# Nanobody design against the helix and strand of an MpsC domain

The target was a Na+-translocating membrane potential-generating system MpsC domain-containing protein, possibly represented here by a single domain.

Target sequence: MYANKTKEEQVQLENRINIYTMYSLIDRASKKMRGVTASIVEQDLTITIFFDSELTEEEKEEMECAHTEVISDLYQEFVGMYLNLSVVPNSTSIYDQKGNLGWFYLRKEY

Starting nanobody: QVQLVESGGGMVQPGGSLRLSCAASGFDFSKHAMHWVRRAPGKGPEWVSTILRSGTRTYYADSVKGRFTISRDNAKNTLYLQMNSLKPEDTALYYCAKFYVNYGGSEPPKNYWGQGTQVTVSS

The predicted pose of the binder on its target:
Amino acid sequence: MYANKTKEEQVQLENRINIYTMYSLIDRASKKMRGVTASIVEQDLTITIFFDSELTEEEKEEMECAHTEVISDLYQEFVGMYLNLSVVPNSTSIYDQKGNLGWFYLRKEY
Amino acid sequence: QVQLVESGGGMVQPGGSLRLSCAASGFDFSKHAMHWVRRAPGKGPEWVSTILRSGTRTYYADSVKGRFTISRDNAKNTLYLQMNSLKPEDTALYYCAKFYVNYGGSEPPKNYWGQGTQVTVSS
């Protein structure tokens, strides 16, 4: 799996993860969304999405749609594919919560 | 305390049908997407299908589209997989799964699986 890939293959997979994740969020990234990051640990992928306020039930379902689109694109690469939806008020920094694949998206904060 | 119990597997000839069930407990079933995953002999796990919490959106691996139908009954906390036109390559241990989604807690990531139900397709 990931650990058995060459460095070039790892970078290509990391780029695919970024692309597929952000593609899944087209027309789903509301004003509440503060950031998108991801981590690979062993054979598991975790996508973390930060929001500045609680999601409605409809918004949660949109995030589940996005998650399932990522699963359908990457299921041959990972055993676990996790989604972490984190609500962090604007007064609290999220910068120390960057995953090991970096930020895919960060909202401009004023 | 999450528990997932699959049933309905068995032996069937090619072209046959089976209906799998998964009884869920220990969590609010109606608030989570649910998945079917299979493991063929000597192979790693393969995602098969997903159904969102309301049952209105469903997703399938290319290998099963048009033959398998995922459904759920939130009142009974039960997930289903109707498998039609079965092929020998569908032979696998089938698992019901709840993938990790965290809505603001600090719980470590954990997926949940049942013990699986065996489907064997052979002539």
């Amino acid at each position: 799996m990931y650990a058995n890939k060459t460095k070039e293959e790892q970078v290509q997979l990391e780029n695919r993860i970024n692309i597929y994740t952000m593609y899944s969020l087209i027309d789903r990234a509301s004003k509440k969304m503060r950031g998108v990051t991801a981590s690979i640990v062993e054979q598991d992928l975790t996508i973390t999405i930060f929001f500045d306020s609680e999601l409605t039930e409809e918004e949660k379902e949109e995030m589940e749609c996005a998650h399932t689109e990522v699963i359908s694109d990457l299921y041959q690469e990972f055993v676990g594919m996790y989604l972490n939806l984190s609500v962090v008020p604007n007064s609290t920094s999220i910068y120390d919560q960057k995953g090991n694949l970096g930020w895919f998206y960060l909202r401009k904060e004023y | 305390q999450v528990q997932l119990v699959e049933s309905g597997g068995g032996m069937v000839q090619p072209g046959g049908s089976l209906r799998l069930s998964c009884a869920a407990s220990g969590f609010d079933f109606s608030k989570h997407a649910m998945h079917w995953v299979r493991r063929a002999p000597g192979k790693g796990p393969e995602w098969v299908s997903t159904i969102l919490r309301s049952g209105t959106r469903t997703y399938y691996a290319d290998s099963v589209k048009g033959r398998f139908t995922i459904s759920r009954d939130n009142a009974k906390n039960t997930l289903y997989l109707q498998m039609n036109s079965l092929k020998p390559e569908d032979t696998a241990l089938y698992y019901c799964a709840k993938f990790y989604v965290n809505y603001g807690g600090s719980e470590p990531p954990k997926n949940y699986w049942g013990q699986g139900t065996q489907v064997t397709v052979s002539s």

The site comprised a target helix, acidic around Glu57, Glu61 and Glu64 and more hydrophobic toward Ile71 and Tyr75, and a strand spanning Gly80 to Leu85. The nanobody's CDR2 and framework lay against the helix, while CDR3 paired with the strand through backbone hydrogen bonds. Numbering is sequential along each chain and follows no antibody scheme.

All structures and binding effects were computed, and experiments would be needed to confirm them. Each candidate was built on and compared with the reference, the best design at that point.

## CDR1, CDR2 and the strand pairing

The first candidate combined Arg53Gln and Arg57Lys in CDR2. Arg53 had formed salt bridges with target Glu57 and Glu64, while Arg57 rested on target Cys65 near the like-charged Arg28. The pair was predicted to be neutral and was not kept. Gln53 lay against target Glu61 and hydrogen-bonded to Glu64, perhaps compensating for the lost salt bridges.

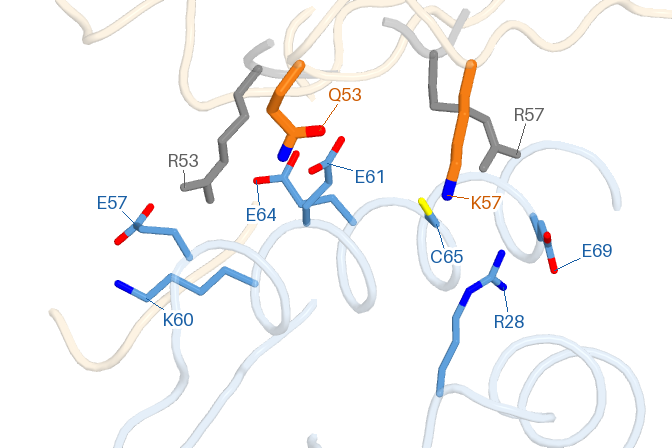
Arg53Gln and Arg57Lys, with old side chains in gray, new ones in orange and target residues, including Arg28, Glu57, Glu64 and Cys65, in blue. These views use one predicted model apiece and draw its polar contacts as dashes; the text counts only contacts that most of the models share.

Leu52Arg replaced a CDR2 contact with target Cys65, and Asn102Ala altered a CDR3 residue that bonded to target Asn84 and the backbone of Leu83 and Leu85. Together they were predicted to impair binding. The nanobody could not be placed reliably, leaving no contacts to explain why.

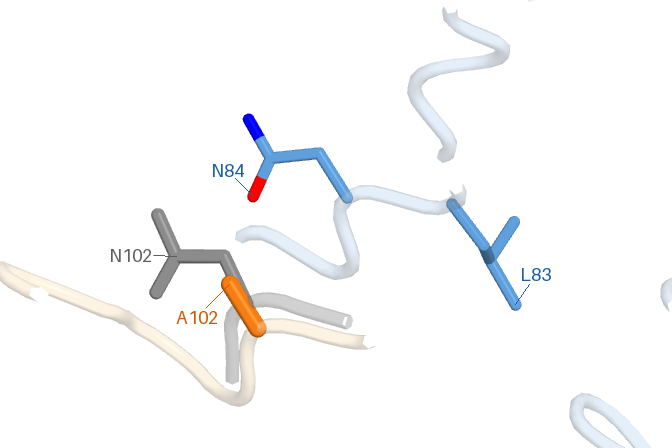
Asn102Ala beside target Leu83 and Asn84.

Leu52Lys and Asn102Tyr changed the same helix and strand contacts. They were predicted to be strongly deleterious. The binding geometry was again uncertain, though a long, charged side chain may have fitted poorly in leucine's place.

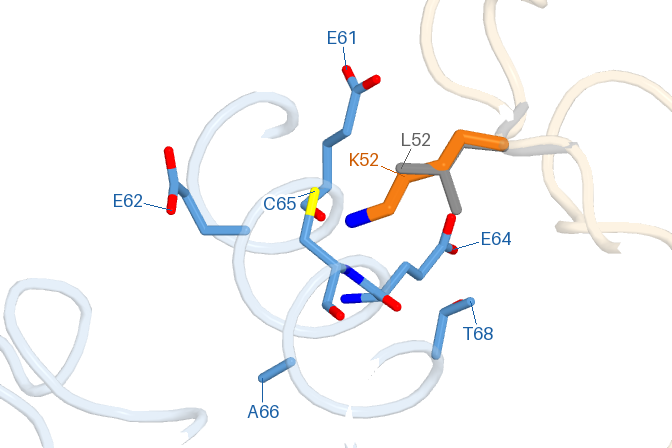
Leu52Lys, overlaid on the earlier design's pose, near target Glu61, Glu64 and Cys65.

In CDR1, Asp28Thr changed a residue with no stable target contact, and Lys31Asp reversed a charge paired with target Glu57. Predicted binding was essentially unchanged. Asp31 only grazed target Glu64, but a new salt bridge from binder Arg57 to target Glu62 may have offset the loss.

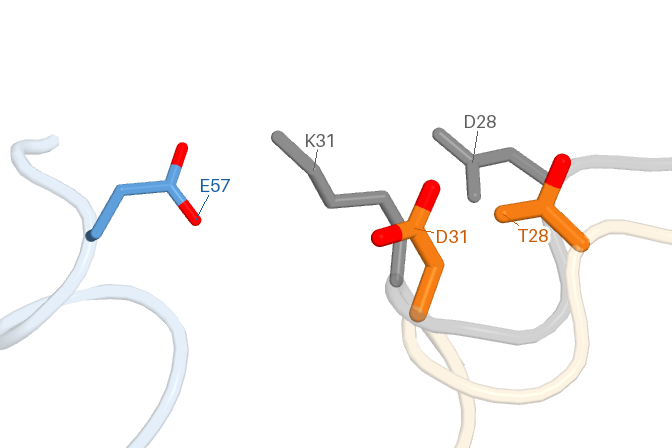
Lys31Asp and Asp28Thr with target Glu57.

Arg53Tyr and Asn102Tyr put aromatic rings where the binder had engaged the target's helix glutamates and strand Asn84. This candidate was predicted to diminish binding. No dependable complex emerged, so the cause remained unresolved.

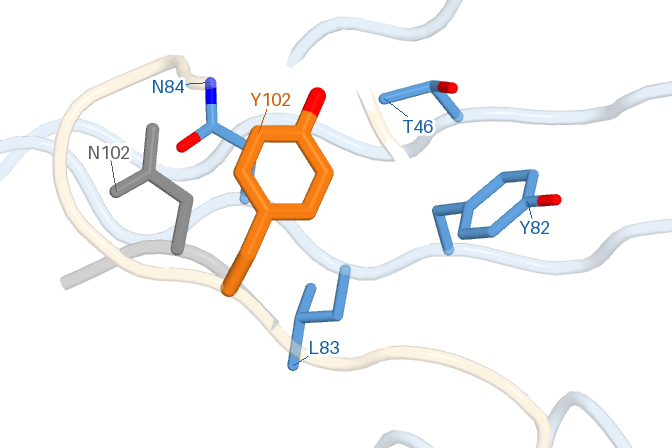
Asn102Tyr near target Tyr82, Leu83 and Asn84.

## The CDR3 flanks and the helix face

His35Arg changed a CDR1 residue that brushed target Ile71, and Asn111Asp a CDR3 residue resting on target Tyr82. The pair was predicted to improve binding and became the reference. Asp111 added a hydrogen bond to target Tyr82, while Arg35 made only marginal contacts and binder Asn102 lost its bond to target Asn84. A carboxylate is a good acceptor for a tyrosine hydroxyl, which may have helped, but neither mutation was tested alone.

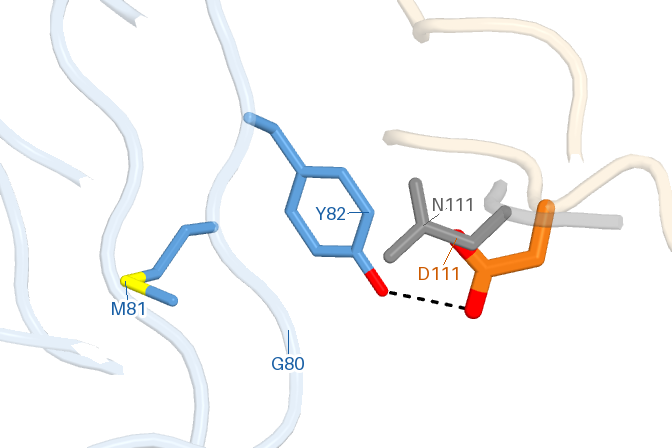
Asn111Asp beside target Gly80, Met81 and Tyr82.

Arg53Glu reversed the charge facing target Glu57 and Glu64, while Val101Ile enlarged a CDR3 side chain touching target Glu64, Leu83 and Leu85. The combination was predicted to be deleterious. Ile101 additionally reached target His67, but Glu53 sat close to target Glu61 and Glu64, where repulsion plausibly outweighed the extra packing.

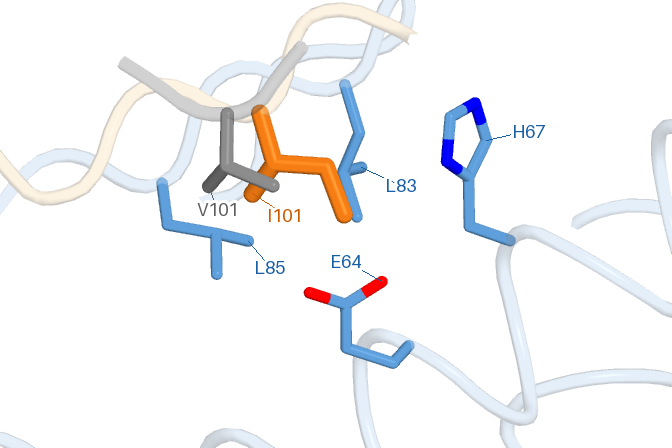
Val101Ile among target Glu64, His67, Leu83 and Leu85.

Next came Tyr59Glu in CDR2 and Tyr103Val in CDR3. Tyr59 had covered target Thr68 and Glu69, while Tyr103 lay against target Lys60 and Leu85 and hydrogen-bonded to Glu64. Removing both rings was predicted to impair binding. Glu59 retained only target Thr68 and Val103 hardly reached the surface, suggesting that lost packing was costly.

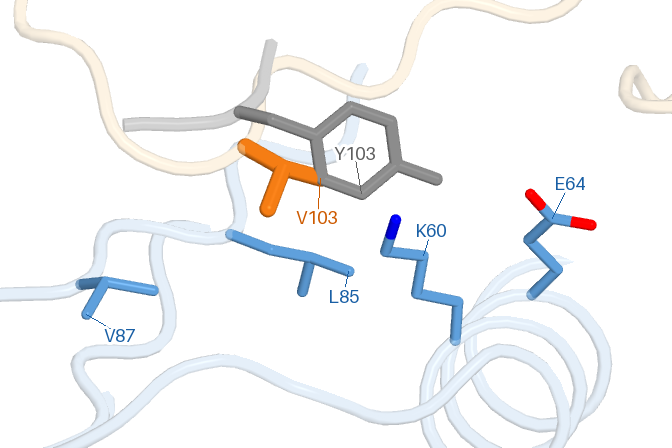
Tyr103Val with target Lys60, Glu64, Leu85 and Val87.

Arg53Gly removed the side chain bridging target Glu57 and Glu64, and Tyr100Asp replaced a CDR3 ring lying on target Tyr82. These mutations were predicted to diminish binding. Neither new residue made much contact, so the nanobody probably lost support on helix and strand alike.

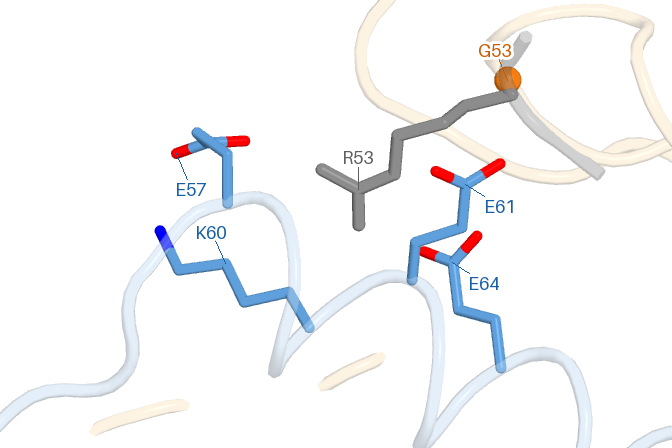
Arg53Gly facing target Glu57, Lys60, Glu61 and Glu64.

Arg57Tyr changed the residue beside target Cys65 and Arg28, while Phe99His altered a CDR3 ring touching target Glu64, His67 and Ile71. The effect was predicted to be neutral, and the reference stood. Tyr57 skimmed target Glu61, and His99 hydrogen-bonded to target His67, possibly making up for lost nonpolar contact.

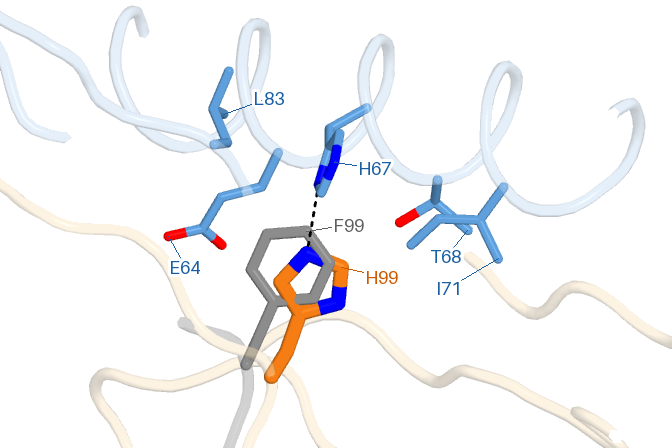
Phe99His near target Glu64, His67 and Ile71.

Arg57Glu, at that same site by target Cys65, was paired with Tyr59Leu, over target Thr68 and Glu69. This was predicted to impair binding. Binder Glu57 gained no salt bridge to target Arg28 and almost left Cys65. Leu59 kept the tyrosine's partners, though perhaps covering them less well.

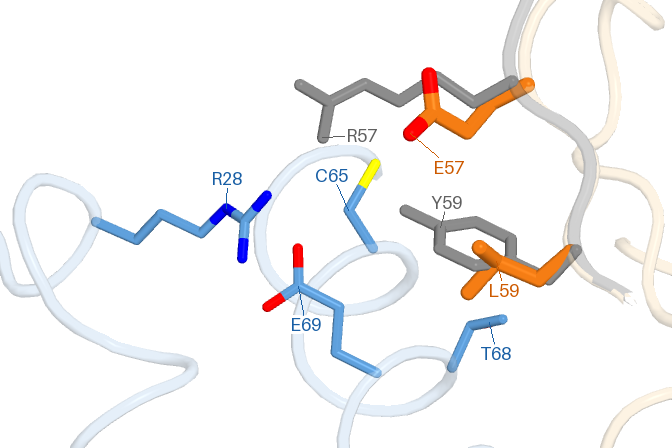
Tyr59Leu and Arg57Glu with target Arg28, Cys65, Thr68 and Glu69.

Another candidate carried Leu52Ile, Phe99Thr and Lys110Arg. Leu52 had touched target Glu61, Glu64 and Cys65, Phe99 had met the helix around target His67 and Ile71, and Lys110 in CDR3 had no regular partner. The trio was predicted to boost binding and was carried forward. Ile52 sat on target Glu61 and Cys65, while Thr99 and Arg110 only brushed target His67 and Tyr82, respectively. Binder Ser54 gained a backbone hydrogen bond to target Glu61, but the contacts did not clearly explain the gain.

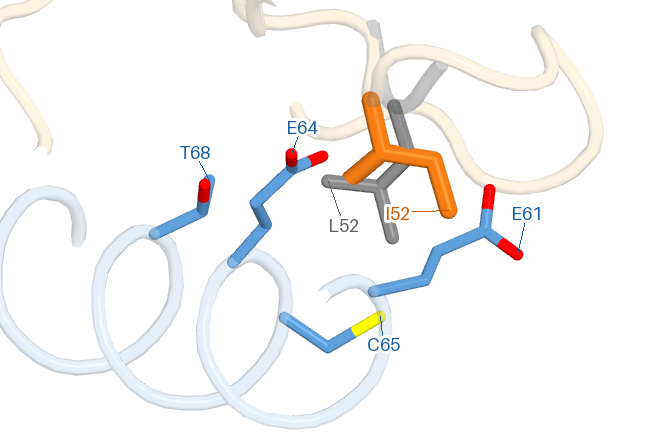
Leu52Ile against target Glu61, Glu64, Cys65 and Thr68.

Arg35His and Thr99Phe then restored two starting residues. Arg35 had lightly touched target Ile71 and Met81, as Thr99 had target His67. The reversions were predicted to improve binding greatly, giving a new reference. Phe99 again met target Ile71, and binder Lys31 and Glu46 engaged target Glu57 and Tyr75, respectively. Renewed hydrophobic packing was a plausible cause, although the reversions were not separated. An earlier gain may therefore have concealed an unhelpful mutation.

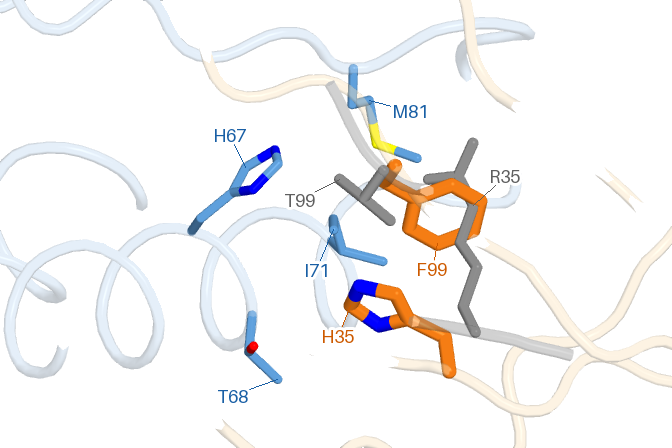
Thr99Phe and Arg35His near target His67, Thr68, Ile71 and Met81.

## The strand edge and the acidic patch

Arg57Met removed the charge near target Arg28 and Cys65. Alongside it, Tyr100Ser shortened a residue that lay on target Tyr82 and paired with the Leu83 backbone. This candidate was predicted to diminish binding sharply. Met57 and Ser100 kept their packing partners, but the backbone bond disappeared, suggesting that the ring had helped hold CDR3 against the strand.

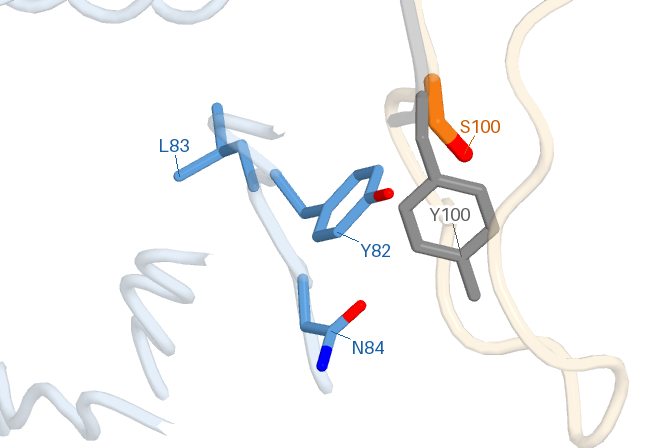
Tyr100Ser beside target Tyr82, Leu83 and Asn84.

Ile52Leu, Phe99Pro and Tyr100Trp changed contacts around target Cys65, Ile71 and Tyr82, respectively. They were predicted to be highly deleterious. Trp100 preserved the strand pairing, but Leu52 no longer reached target Glu61 and Pro99 had no lasting contact. Proline's constrained backbone and the loss of phenylalanine's packing may both have contributed.

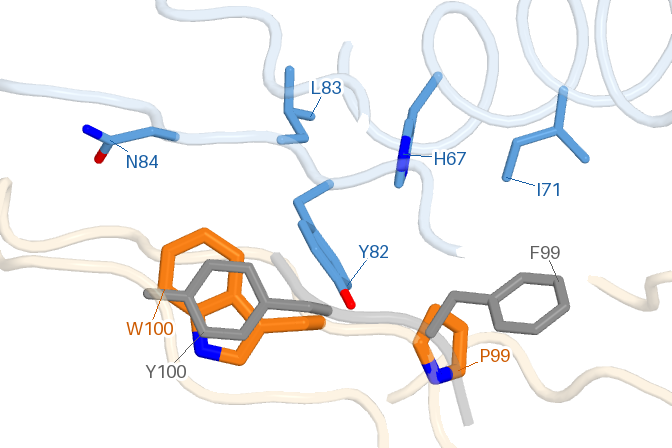
Tyr100Trp and Phe99Pro with target His67, Ile71, Tyr82 and Leu83.

Tyr100Trp, over target Tyr82, was also combined with Lys31Asp, at the salt bridge to target Glu57, and Thr56Arg, at a faint CDR2 contact with target Glu61. This set was predicted to be neutral and was not adopted. Trp100 spread across target Tyr82, Leu83 and Asn84, Asp31 faced the like charge of target Glu57, and Arg56 found no steady partner. Tryptophan thus appeared tolerable, though opposing effects could have cancelled.

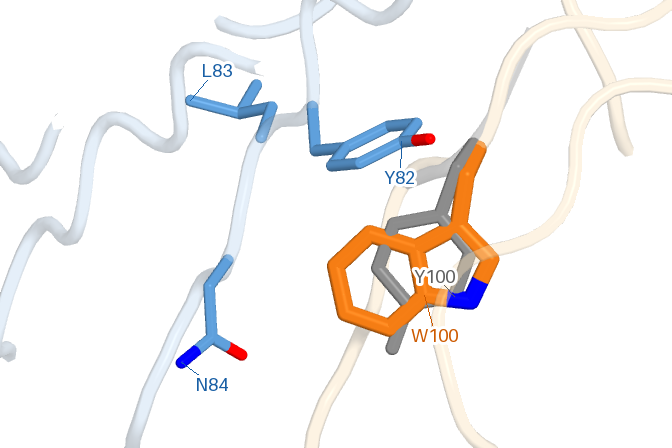
Tyr100Trp along target Tyr82, Leu83 and Asn84.

Ala33Arg enlarged a small CDR1 residue against target Glu64, and Arg53Trp replaced the salt-bridge partner of target Glu57 and Glu64. The pair was predicted to impair binding severely. Arg33 formed a salt bridge with target Glu64 and hydrogen bonds to His67 and Thr68, but Trp53 offered only packing, and binder Lys31 lost its salt bridge. The added bulk may have disrupted more than the new bonds repaid.

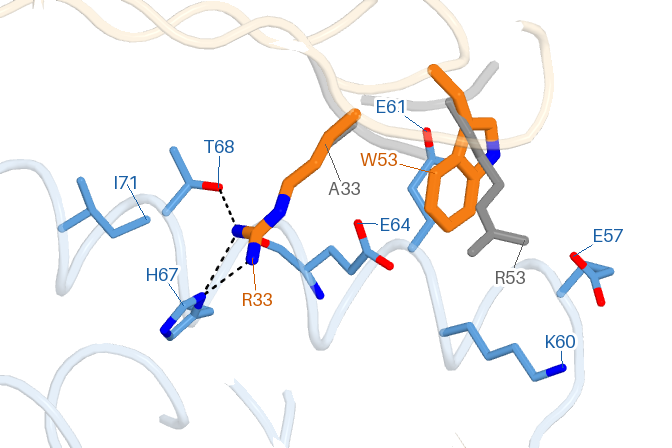
Arg53Trp and Ala33Arg with target Glu57, Glu64, His67 and Thr68.

His32Asp altered a CDR1 residue grazing target Glu64. It came with Asn102His, over target Asn84, and Tyr103Ile, at the ring touching target Lys60, Leu85 and Glu64. Together they were predicted to diminish binding greatly. His102 kept the strand pairing, but Ile103 could not hydrogen-bond to target Glu64, and binder Val101 came off target Leu85. Poorer packing or Asp32's charge near the acidic helix could have been responsible.

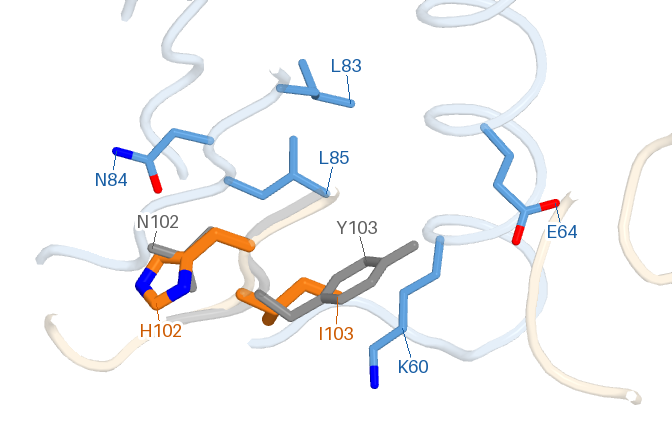
Asn102His and Tyr103Ile near target Lys60, Glu64, Asn84 and Leu85.

Arg57Lys conserved the charge by target Cys65 and Arg28, while Tyr103Phe removed the hydroxyl bonded to target Glu64. These mutations were predicted to leave binding about the same and were not retained. Phe103 still lay against target Lys60 and Leu85, suggesting that the ring mattered more than its hydrogen bond.

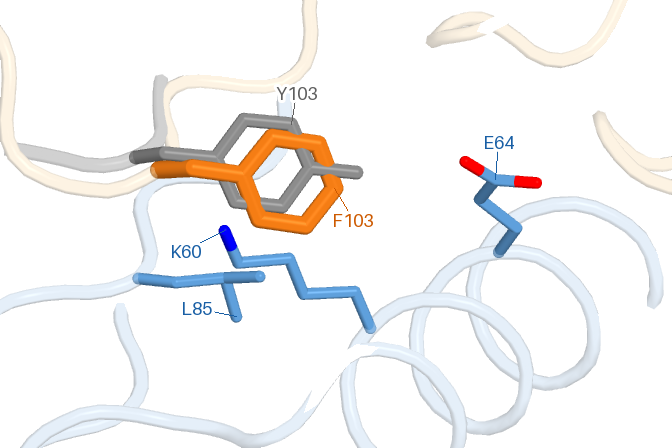
Tyr103Phe with target Lys60, Glu64 and Leu85.

## The interface as a whole

The best design was the reference produced by the two reversions, which differed from the start by Leu52Ile, Lys110Arg and Asn111Asp. Together these were predicted to improve binding greatly, with a confidently modelled interface, although their individual contributions remained unknown.

Final nanobody: QVQLVESGGGMVQPGGSLRLSCAASGFDFSKHAMHWVRRAPGKGPEWVSTIIRSGTRTYYADSVKGRFTISRDNAKNTLYLQMNSLKPEDTALYYCAKFYVNYGGSEPPRDYWGQGTQVTVSS

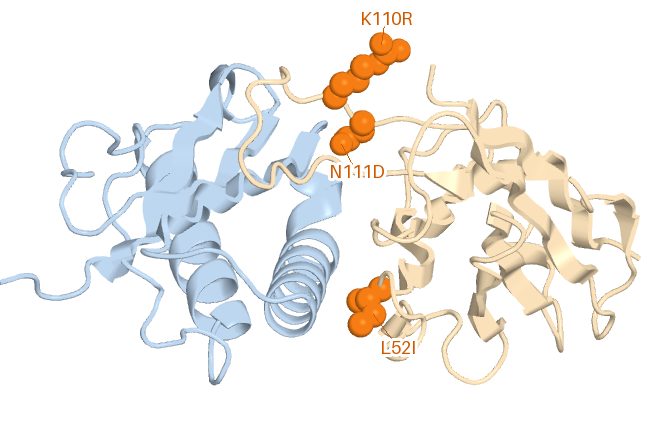
The final complex, with the target in pale blue, the binder in pale orange and side chains differing from the start as orange spheres.

Along the target strand, the predictions favored backbone pairing through binder residues 100 and 102, with aromatic rings at 100 and 103 and aspartate at 111 beside target Tyr82. Along the helix, they favored binder Phe99 against target Ile71, an aliphatic residue at 52, tyrosine at 59 and a hydrogen-bond donor such as arginine or glutamine at 53. Framework Trp47 covered target Ile71 and Tyr75 but was never varied, while binder positions 31 and 57 tolerated some change.

The predictions argued against positive charge at binder position 52, an acid, glycine or aromatic at 53, bulk at 33, proline at 99, replacement of Asn102, and loss of the rings at 59, 100 or 103. Each of these cautions was inferred from mutations made in combination.